Scientist: The target is a HicB family protein from Variovorax, possibly a single domain of it.

Target sequence: MRHSQKHRGKTIVVHARHREHRHGYAWTYSVEELPAIAGCGITGDDPGAREIALRQAMCAARRAIDQLDEARIPPGGGTPGLAMG

Starting antibody Fv: VH: EVQLQESGPSLVKPSQTLSLTCSVTGDFADVVAVSWIRKFPGNKLEYMGYIFFDGSTHYHPSLKSRISITRDTSKNQHYLQLSSVTTEDTATYYCANPLFEYWGEGTLVTVSA VL: DIVLTQSPATLSVTPGDSVSLSCRASQSVNRFLHWYQQKSHESPRLLIKYASTLESGIPSRFSGSGSGTDFTLSINSVETEDFGMYFCQQLITYPVTFGGGTKLEIK

Modelled complex:
């Protein structure tokens, strides 16, 4: 299921999926207008984990866009497994 | 860590469809989206397109009429199809994650009669 | 499409020399400019992200600078394993594009 939000004129797209052979949820974000702004992460299986994953993805995307206005880009975008909530 | 590996035929005849598979492995293979890139003789690199987790795709405008990128999320495999190939499509084809941090080894595809 | 022009096309140096490679964009790419190394028969290797951020595992003799349209990759004291092709790449807009490359070769 696709979730999207506008932020500072940019279209954020987030996705969360239960990990078929693994524990927890995986999430990703991208920004339609900016190929360089993307990221991913995972969460545990706690109650509400999918909603937590979507929220983490959206927060990460909004932070990345905000840092663009400061002429800075966060390191490590697009690499799975290092998004800490 | 993730690893990417391209596979498929190394020789394709003109007018046929080039078909390649990118297999993703590692602890996070299920979260990696894939971009396709090719390197022509003469060292020119060309981004071809990508597929994201929601199934949405983006294709280089010059390839839009001939390219299809799909995936099988249960196998962590991504597929490139390029129809109506000519000798100008001879290149080494790579898959990579969308930020191009991890690249496959590449596979040379020669288009020849 | 955004065109990236790399210069020089070939740079011949002796190990121990310090060098700078240029990448110029046809329009602003902000800091969304990555640098890659590619040796013969290998896949591209990411060196520098977002103009100046060194990728993990890359030696500190590599550095990047610039923003907007003019970018530089610097190698301080070239080592023998550094010879090969270097590409810049913009990621500000689709389609993502690459420069034509600079070949770093032994003199």
């Amino acid at each position: 299921m696709r979730h999207s939000q506008k932020h500072r004129g940019k279209t954020i797209v987030v996705h969360a999926r239960h990990r078929e052979h693994r524990h927890g949820y995986a999430w990703t974000y991208s920004v339609e207008e900016l190929p360089a702004i993307a990221g991913c992460g995972i969460t545990g299986d706690d109650p509400g984990a999918r909603e937590i994953a979507l929220r983490q993805a959206m927060c990460a995307a909004r932070r990345a866009i905000d840092q663009l206005d400061e002429a800075r880009i966060p390191p490590g975008g697009g690499t799975p497994g290092l998004a800490m909530g | 860590e993730v690893q990417l590996q391209e596979s498929g035929p190394s020789l394709v005849k003109p007018s046929q469809t080039l078909s390649l598979t990118c297999s993703v492995t590692g602890d996070f293979a299920d979260v990696v989206a894939v971009s396709w890139i090719r390197k022509f003789p003469g060292n020119k690199l060309e981004y071809m397109g990508y597929i994201f987790f929601d199934g949405s795709t983006h294709y280089h405008p010059s390839l839009k009429s001939r390219i299809s990128i799909t995936r099988d999320t249960s196998k962590n495999q991504h597929y490139l199809q390029l129809s109506s190939v000519t000798t100008e499509d001879t290149a080494t084809y790579y898959c990579a994650n969308p930020l191009f941090e991890y690249w496959g080894e590449g596979t040379l595809v020669t288009v020849s009669a | 499409d955004i065109v990236l022009t790399q210069s020089p096309a070939t740079l011949s140096v002796t190990p121990g020399d310090s060098v700078s490679l240029s990448c110029r964009a046809s329009q602003s790419v902000n800091r969304f400019l990555h640098w890659y190394q590619q040796k013969s028969h290998e896949s591209p290797r990411l060196l520098i992200k977002y103009a100046s951020t060194l990728e993990s595992g890359i030696p500190s003799r590599f550095s990047g600078s610039g923003s907007g349209t003019d970018f530089t990759l610097s190698i301080n004291s070239v080592e023998t394993e550094d010879f090969g092709m270097y590409f810049c790449q913009q990621l500000i807009t689709y389609p993502v594009t690459f420069g034509g490359g600079t070949k770093l070769e032994i003199k």

Colleague: The structures and outcomes we discuss are a model's predictions, plausible but untested by experiment.

Scientist: Numbering each chain sequentially, what does light F32Y/I92F do, in CDR-L1 and CDR-L3?

Colleague: The pair is predicted to be helpful. Light F32 lies against target A36, I37, L68 and I73. As the pose shifts, tyrosine keeps A36 and L68 and trades the isoleucines for L34. Light F92, like the old isoleucine, only grazes the target, while light L91 gains contact with target P35. I infer a better fit around this largely nonpolar loop, though neither edit can take the credit alone. This mutant becomes the current lead.

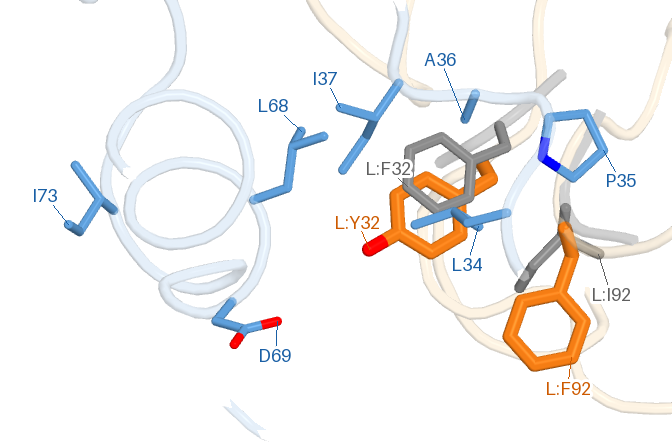
Light F32Y/I92F near target L34, P35, A36 and L68, with old side chains in gray, new ones in orange and target residues in blue. Throughout, dashed lines are the polar contacts of just the one model drawn; the discussion ignores those that don't recur across predictions.

Scientist: What about light Y32W/Y50S, in CDR-L1 and CDR-L2?

Colleague: That is a much poorer predicted binder, with no reliable pose. In the current lead, light Y32 rests on target L34, A36 and L68, and light Y50 touches L68 and hydrogen-bonds to the A36 backbone. Serine is probably too short for that bond, and tryptophan may crowd the loop.

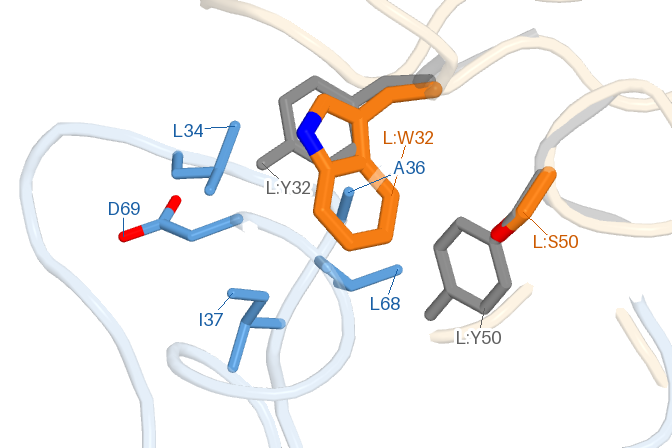
Light Y32W/Y50S laid onto the earlier pose, beside target L34, A36 and L68.

Scientist: And light R31I, in CDR-L1?

Colleague: It is predicted to be helpful, and we carry it forward. The arginine touches target A71 and hydrogen-bonds to its backbone, whereas isoleucine merely brushes L68. The pose shifts: heavy F53 gains target A26, light Y94 gains E33, and light Y32 loses L68. Since isoleucine contributes so little contact, the benefit may come from letting the antibody settle differently.

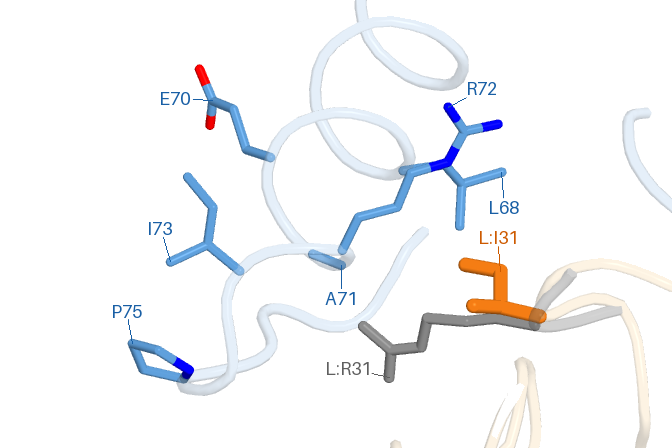
Light R31I near target L68, A71 and R72.

Scientist: How does heavy F53H with light T93I fare?

Colleague: The model predicts it to be very harmful and cannot place the antibody with confidence. Heavy F53, in CDR-H2, covers target H15, A16, R17, A26 and T28, and its backbone hydrogen-bonds to R17. Light T93, in CDR-L3, only skims E33 and P35. The more polar histidine may suit that strand surface less well, but either edit could be responsible.

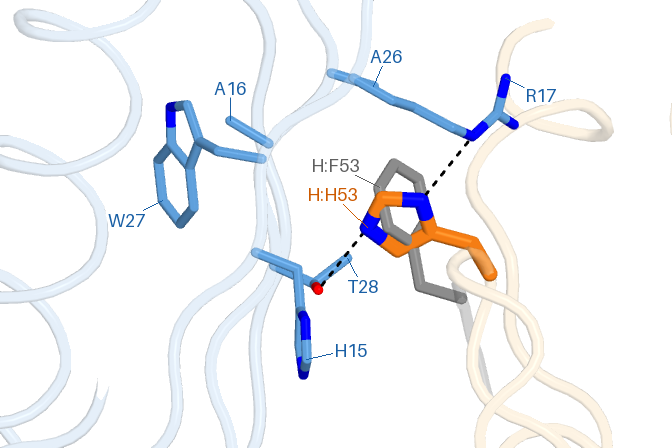
Heavy F53H by target H15, R17, A26 and T28.

Scientist: Next is light N30D/L91F.

Colleague: This mutant is a far poorer predicted binder, without a dependable pose. Light N30, in CDR-L1, hardly reaches target R72. Light L91 sits against P35 and A36 and makes a backbone-to-backbone hydrogen bond with A36. Such bonds need close approach, which a bulky ring might prevent, though the added negative charge could also matter.

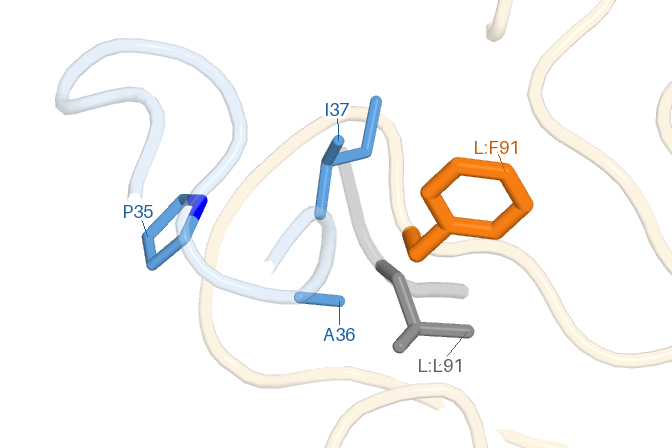
Light L91F next to target P35, A36 and I37.

Scientist: What happens with heavy F53L and light Y32H?

Colleague: Together they are predicted to be strongly harmful, and the pose becomes uncertain. Leucine replaces the ring spread over the target's strands around H15 and T28, while histidine puts a smaller, more polar ring where tyrosine meets L34 and A36. Two separate patches change, so I cannot apportion the loss.

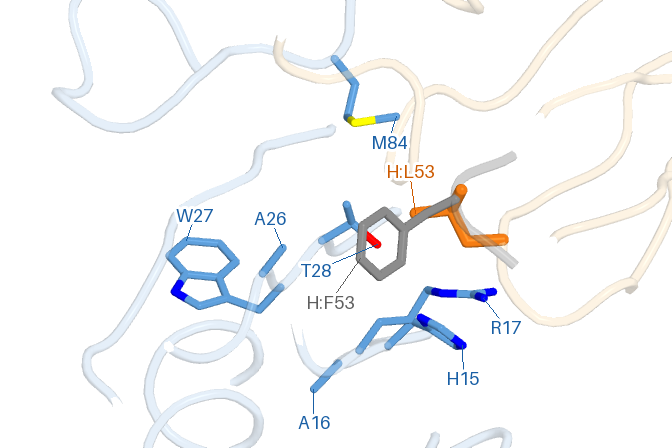
Heavy F53L near target H15, R17, A26 and T28.

Scientist: And light Y32F by itself?

Colleague: Even this small reversion is predicted to be very harmful, leaving no trustworthy pose. It removes only the hydroxyl from the ring lying on target L34 and A36. That suggests the hydroxyl matters in the current lead, but the contacts do not show why, since it has no evident hydrogen bond to the target.

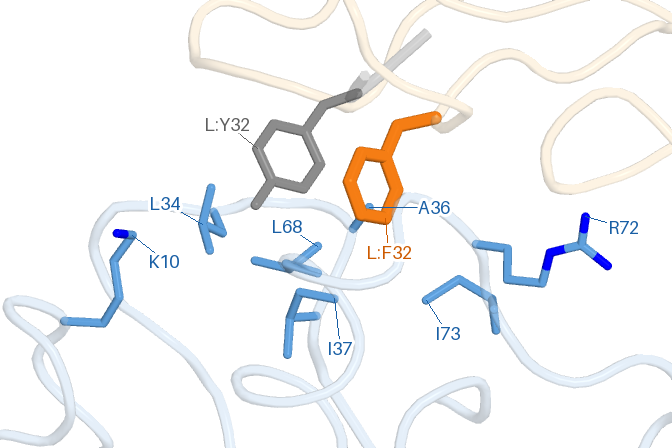
Light Y32F with target L34, A36, I37 and L68.

Scientist: What does light Y32I/L91I give?

Colleague: A much poorer predicted binder, which the model cannot dock convincingly. Both original residues touch target A36, with light Y32 also on L34 and light L91 on P35. Isoleucine lacks tyrosine's flat face and hydroxyl. It also branches closer to the backbone than leucine, which might disturb light L91's hydrogen bond. Staying hydrophobic does not seem to be enough.

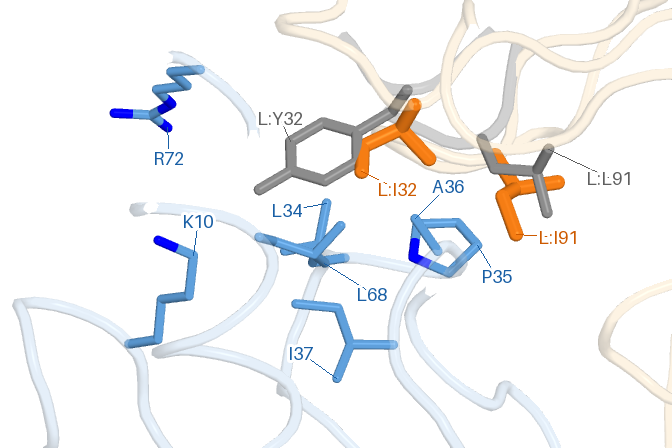
Light Y32I/L91I laid onto the earlier pose, around target L34, P35 and A36.

Scientist: How about heavy L99Y, in CDR-H3?

Colleague: The prediction is that it is severely harmful, with no settled pose. The leucine nestles against target A36 and A38. Alanines have tiny side chains, so a partner can sit near their backbone, and I suspect tyrosine is too large for this spot.

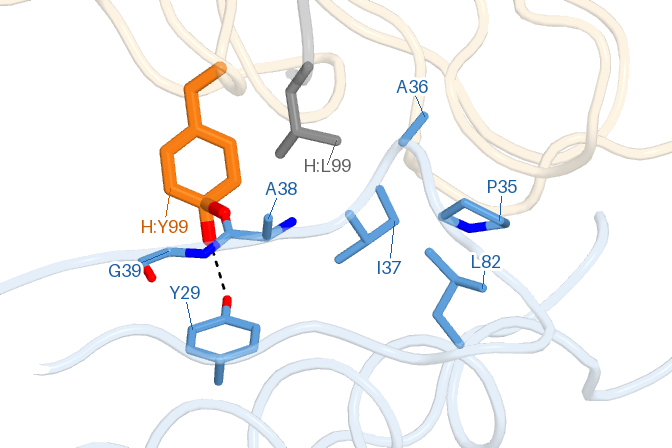
Heavy L99Y beside target A36, I37 and A38.

Scientist: Take heavy V31L, in CDR-H1, with light Y32F.

Colleague: It is a far poorer predicted binder. The antibody does find a pose, though a shifted one. Heavy residue 31 keeps target A26 and swaps C40 for I42. Light residue 32 keeps A36 and exchanges L34 for I37 and L68. Meanwhile light Y50 loses its packing on A36 and L68, and light Y94 leaves E33. Light Y32F is already damaging alone, so we learn only that leucine does not rescue it.

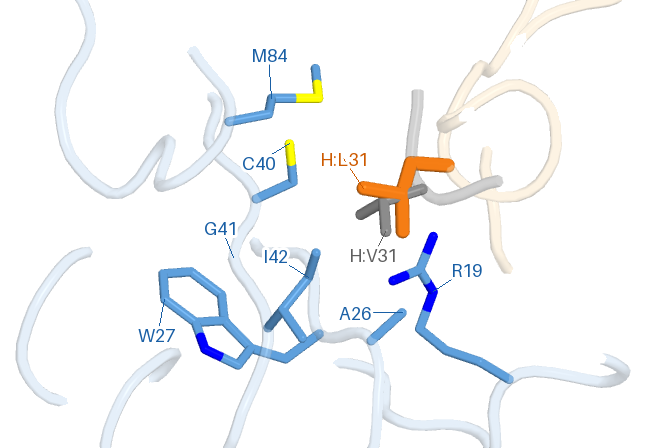
Heavy V31L near target A26, C40 and I42.

Scientist: What of heavy G26L/D30V, both in CDR-H1?

Colleague: That combination is predicted to be very harmful, and no clear pose emerges. Heavy G26 just grazes target R22, while heavy D30 forms a salt bridge with R19 and a backbone hydrogen bond to R17. Valine cannot pair with arginine's charge, and replacing glycine restricts the loop's shapes. Either could contribute in this polar region.

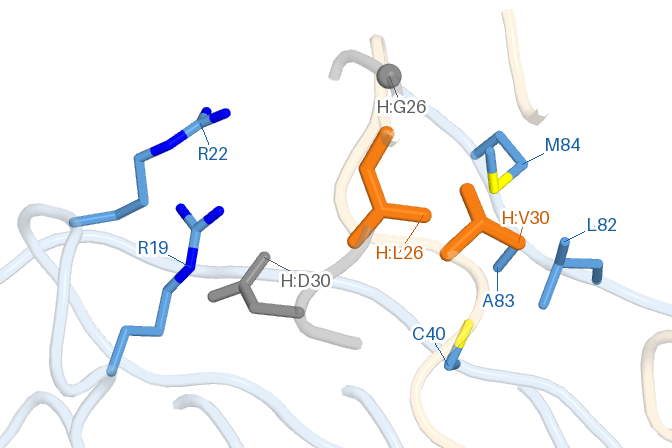
Heavy G26L/D30V laid onto the earlier pose, near target R19 and R22.

Scientist: And heavy V31F with light N30S?

Colleague: Again we get a much poorer predicted binder that lacks a reliable pose. Heavy V31 fits against target A26 and C40, whereas light N30 has only marginal contact with R72. Crowding by phenylalanine is my guess, though the pair does not isolate it.

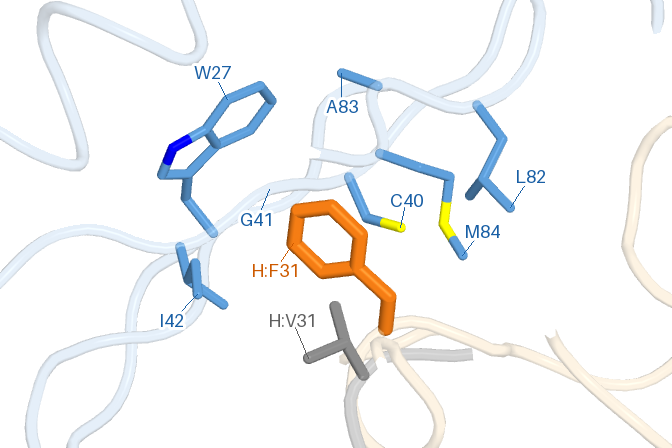
Heavy V31F laid onto the earlier pose, by target W27, C40 and I42.

Scientist: Where does heavy D30S with light F92L land?

Colleague: It is predicted to be harmless, about level with the current lead, which we keep. Serine rests on target R17, giving up aspartate's backbone hydrogen bond there and its salt bridge to R19. Light L92 skims E33, L34 and P35 just as phenylalanine does. In the shifted pose, heavy D27 picks up a salt bridge to R19, and heavy F28 gains A26 and C40. However, heavy D27 loses its backbone bond to R22, heavy V31 leaves C40, and heavy F53 slips off R17. The gains may offset the losses, with one aspartate standing in for another.

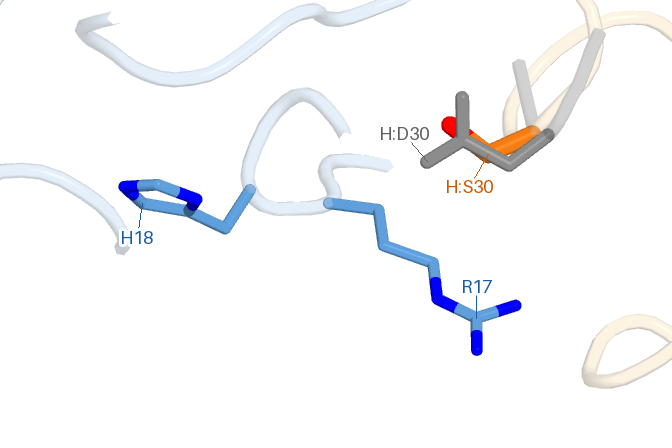
Heavy D30S near target R17 and H18, with the old binder laid onto the new pose.

Scientist: What does heavy V31Y do?

Colleague: On its own it is predicted to be strongly harmful, and the model finds no convincing pose. A long aromatic side chain replaces the compact valine on target A26 and C40. Every larger residue tried here appears in a much poorer mutant, which suggests limited room.

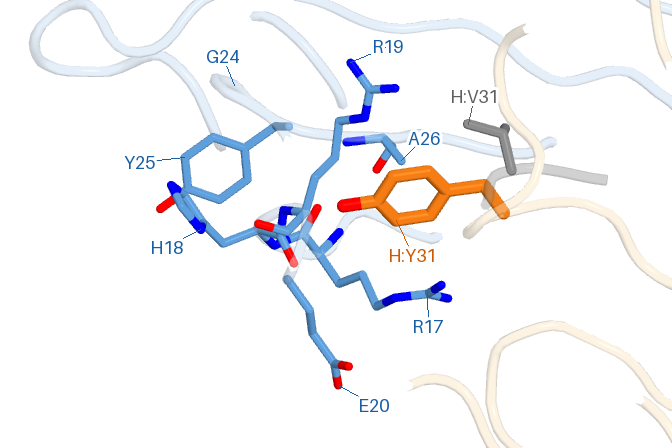
Heavy V31Y laid onto the earlier pose, near target R17, R19 and A26.

Scientist: How about heavy E101R, in CDR-H3?

Colleague: This gives a far poorer predicted binder with no dependable pose. The glutamate has no consistent contact with the target, so the interface does not explain it. Reversing the charge might upset the loop's shape or be unfavorable near an arginine-rich target.

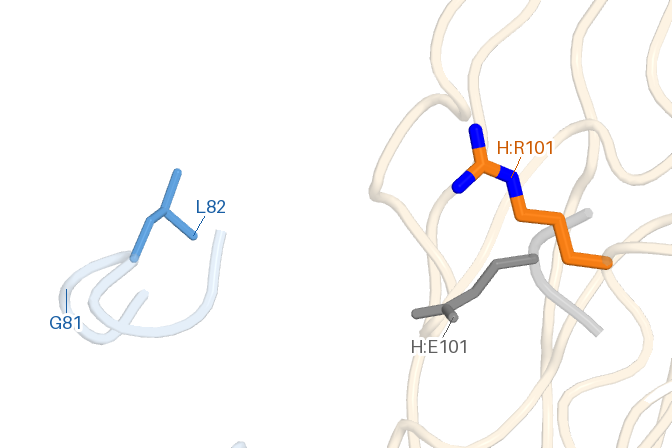
Heavy E101R with target G81 and L82.

Scientist: And heavy F53P/P98K, in CDR-H2 and CDR-H3?

Colleague: This mutant is a better predicted binder and becomes the current lead. Heavy P53 keeps only target H15 and T28 from phenylalanine's broad footprint and loses the backbone bond to R17. Heavy P98 has no steady contact, but lysine lies against A38 and hydrogen-bonds to the P35 backbone. As the pose shifts, heavy F28 gains C40 and G41, and heavy D30 gains a hydrogen bond to the E20 backbone. Heavy D30 also loses its R19 salt bridge, heavy D27 its backbone bond to R22, and heavy V31 its contact with C40. Lysine may anchor the target loop while proline reshapes CDR-H2, but their effects are not separated.

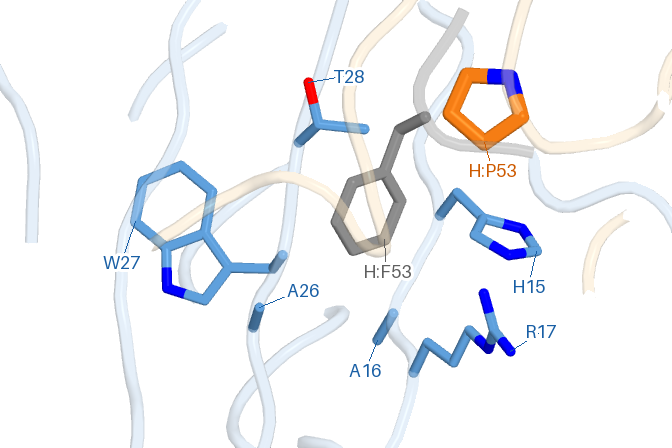
Heavy F53P beside target H15, R17 and T28.

Scientist: Which design comes out best overall?

Colleague: That one, carrying heavy F53P/P98K and light R31I/F32Y/I92F. It is a far better predicted binder than the start, with moderate confidence in its interface.

Final sequences: VH: EVQLQESGPSLVKPSQTLSLTCSVTGDFADVVAVSWIRKFPGNKLEYMGYIFPDGSTHYHPSLKSRISITRDTSKNQHYLQLSSVTTEDTATYYCANKLFEYWGEGTLVTVSA VL: DIVLTQSPATLSVTPGDSVSLSCRASQSVNIYLHWYQQKSHESPRLLIKYASTLESGIPSRFSGSGSGTDFTLSINSVETEDFGMYFCQQLFTYPVTFGGGTKLEIK

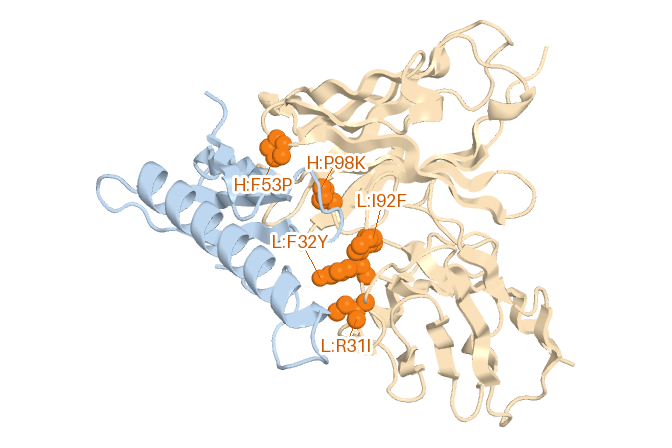
The whole final complex, with the target pale blue, the binder pale orange and side chains that differ from the start as orange spheres.

Scientist: So what does this target want from a binder?

Colleague: The predictions favor a close fit around the target's P35 to A38 stretch. Leucines at light 91 and heavy 99, with tyrosines at light 32 and 94, supply the packing. Light Y50, heavy K98 and the backbone of light L91 hydrogen-bond to the target's backbone.

On the strands, they favor aromatics at heavy 28, against C40 to I42, and heavy 52, across V13 to H15 and T28 to S30. Heavy 31 suits a compact valine, while heavy 53 can be proline, at least alongside heavy K98. Acidic residues meet the target's arginines: heavy D27 pairs with R19 and R22, heavy D54 with R2, and heavy D30 with R17, although serine appears tolerable there. Several of these positions are never varied, so only their modelled contacts support them.

The single edits argue against tyrosine at heavy 31 or 99, removing the hydroxyl from light Y32, and reversing the charge of heavy E101. The paired edits suggest, less firmly, leaving light Y50 and L91 alone.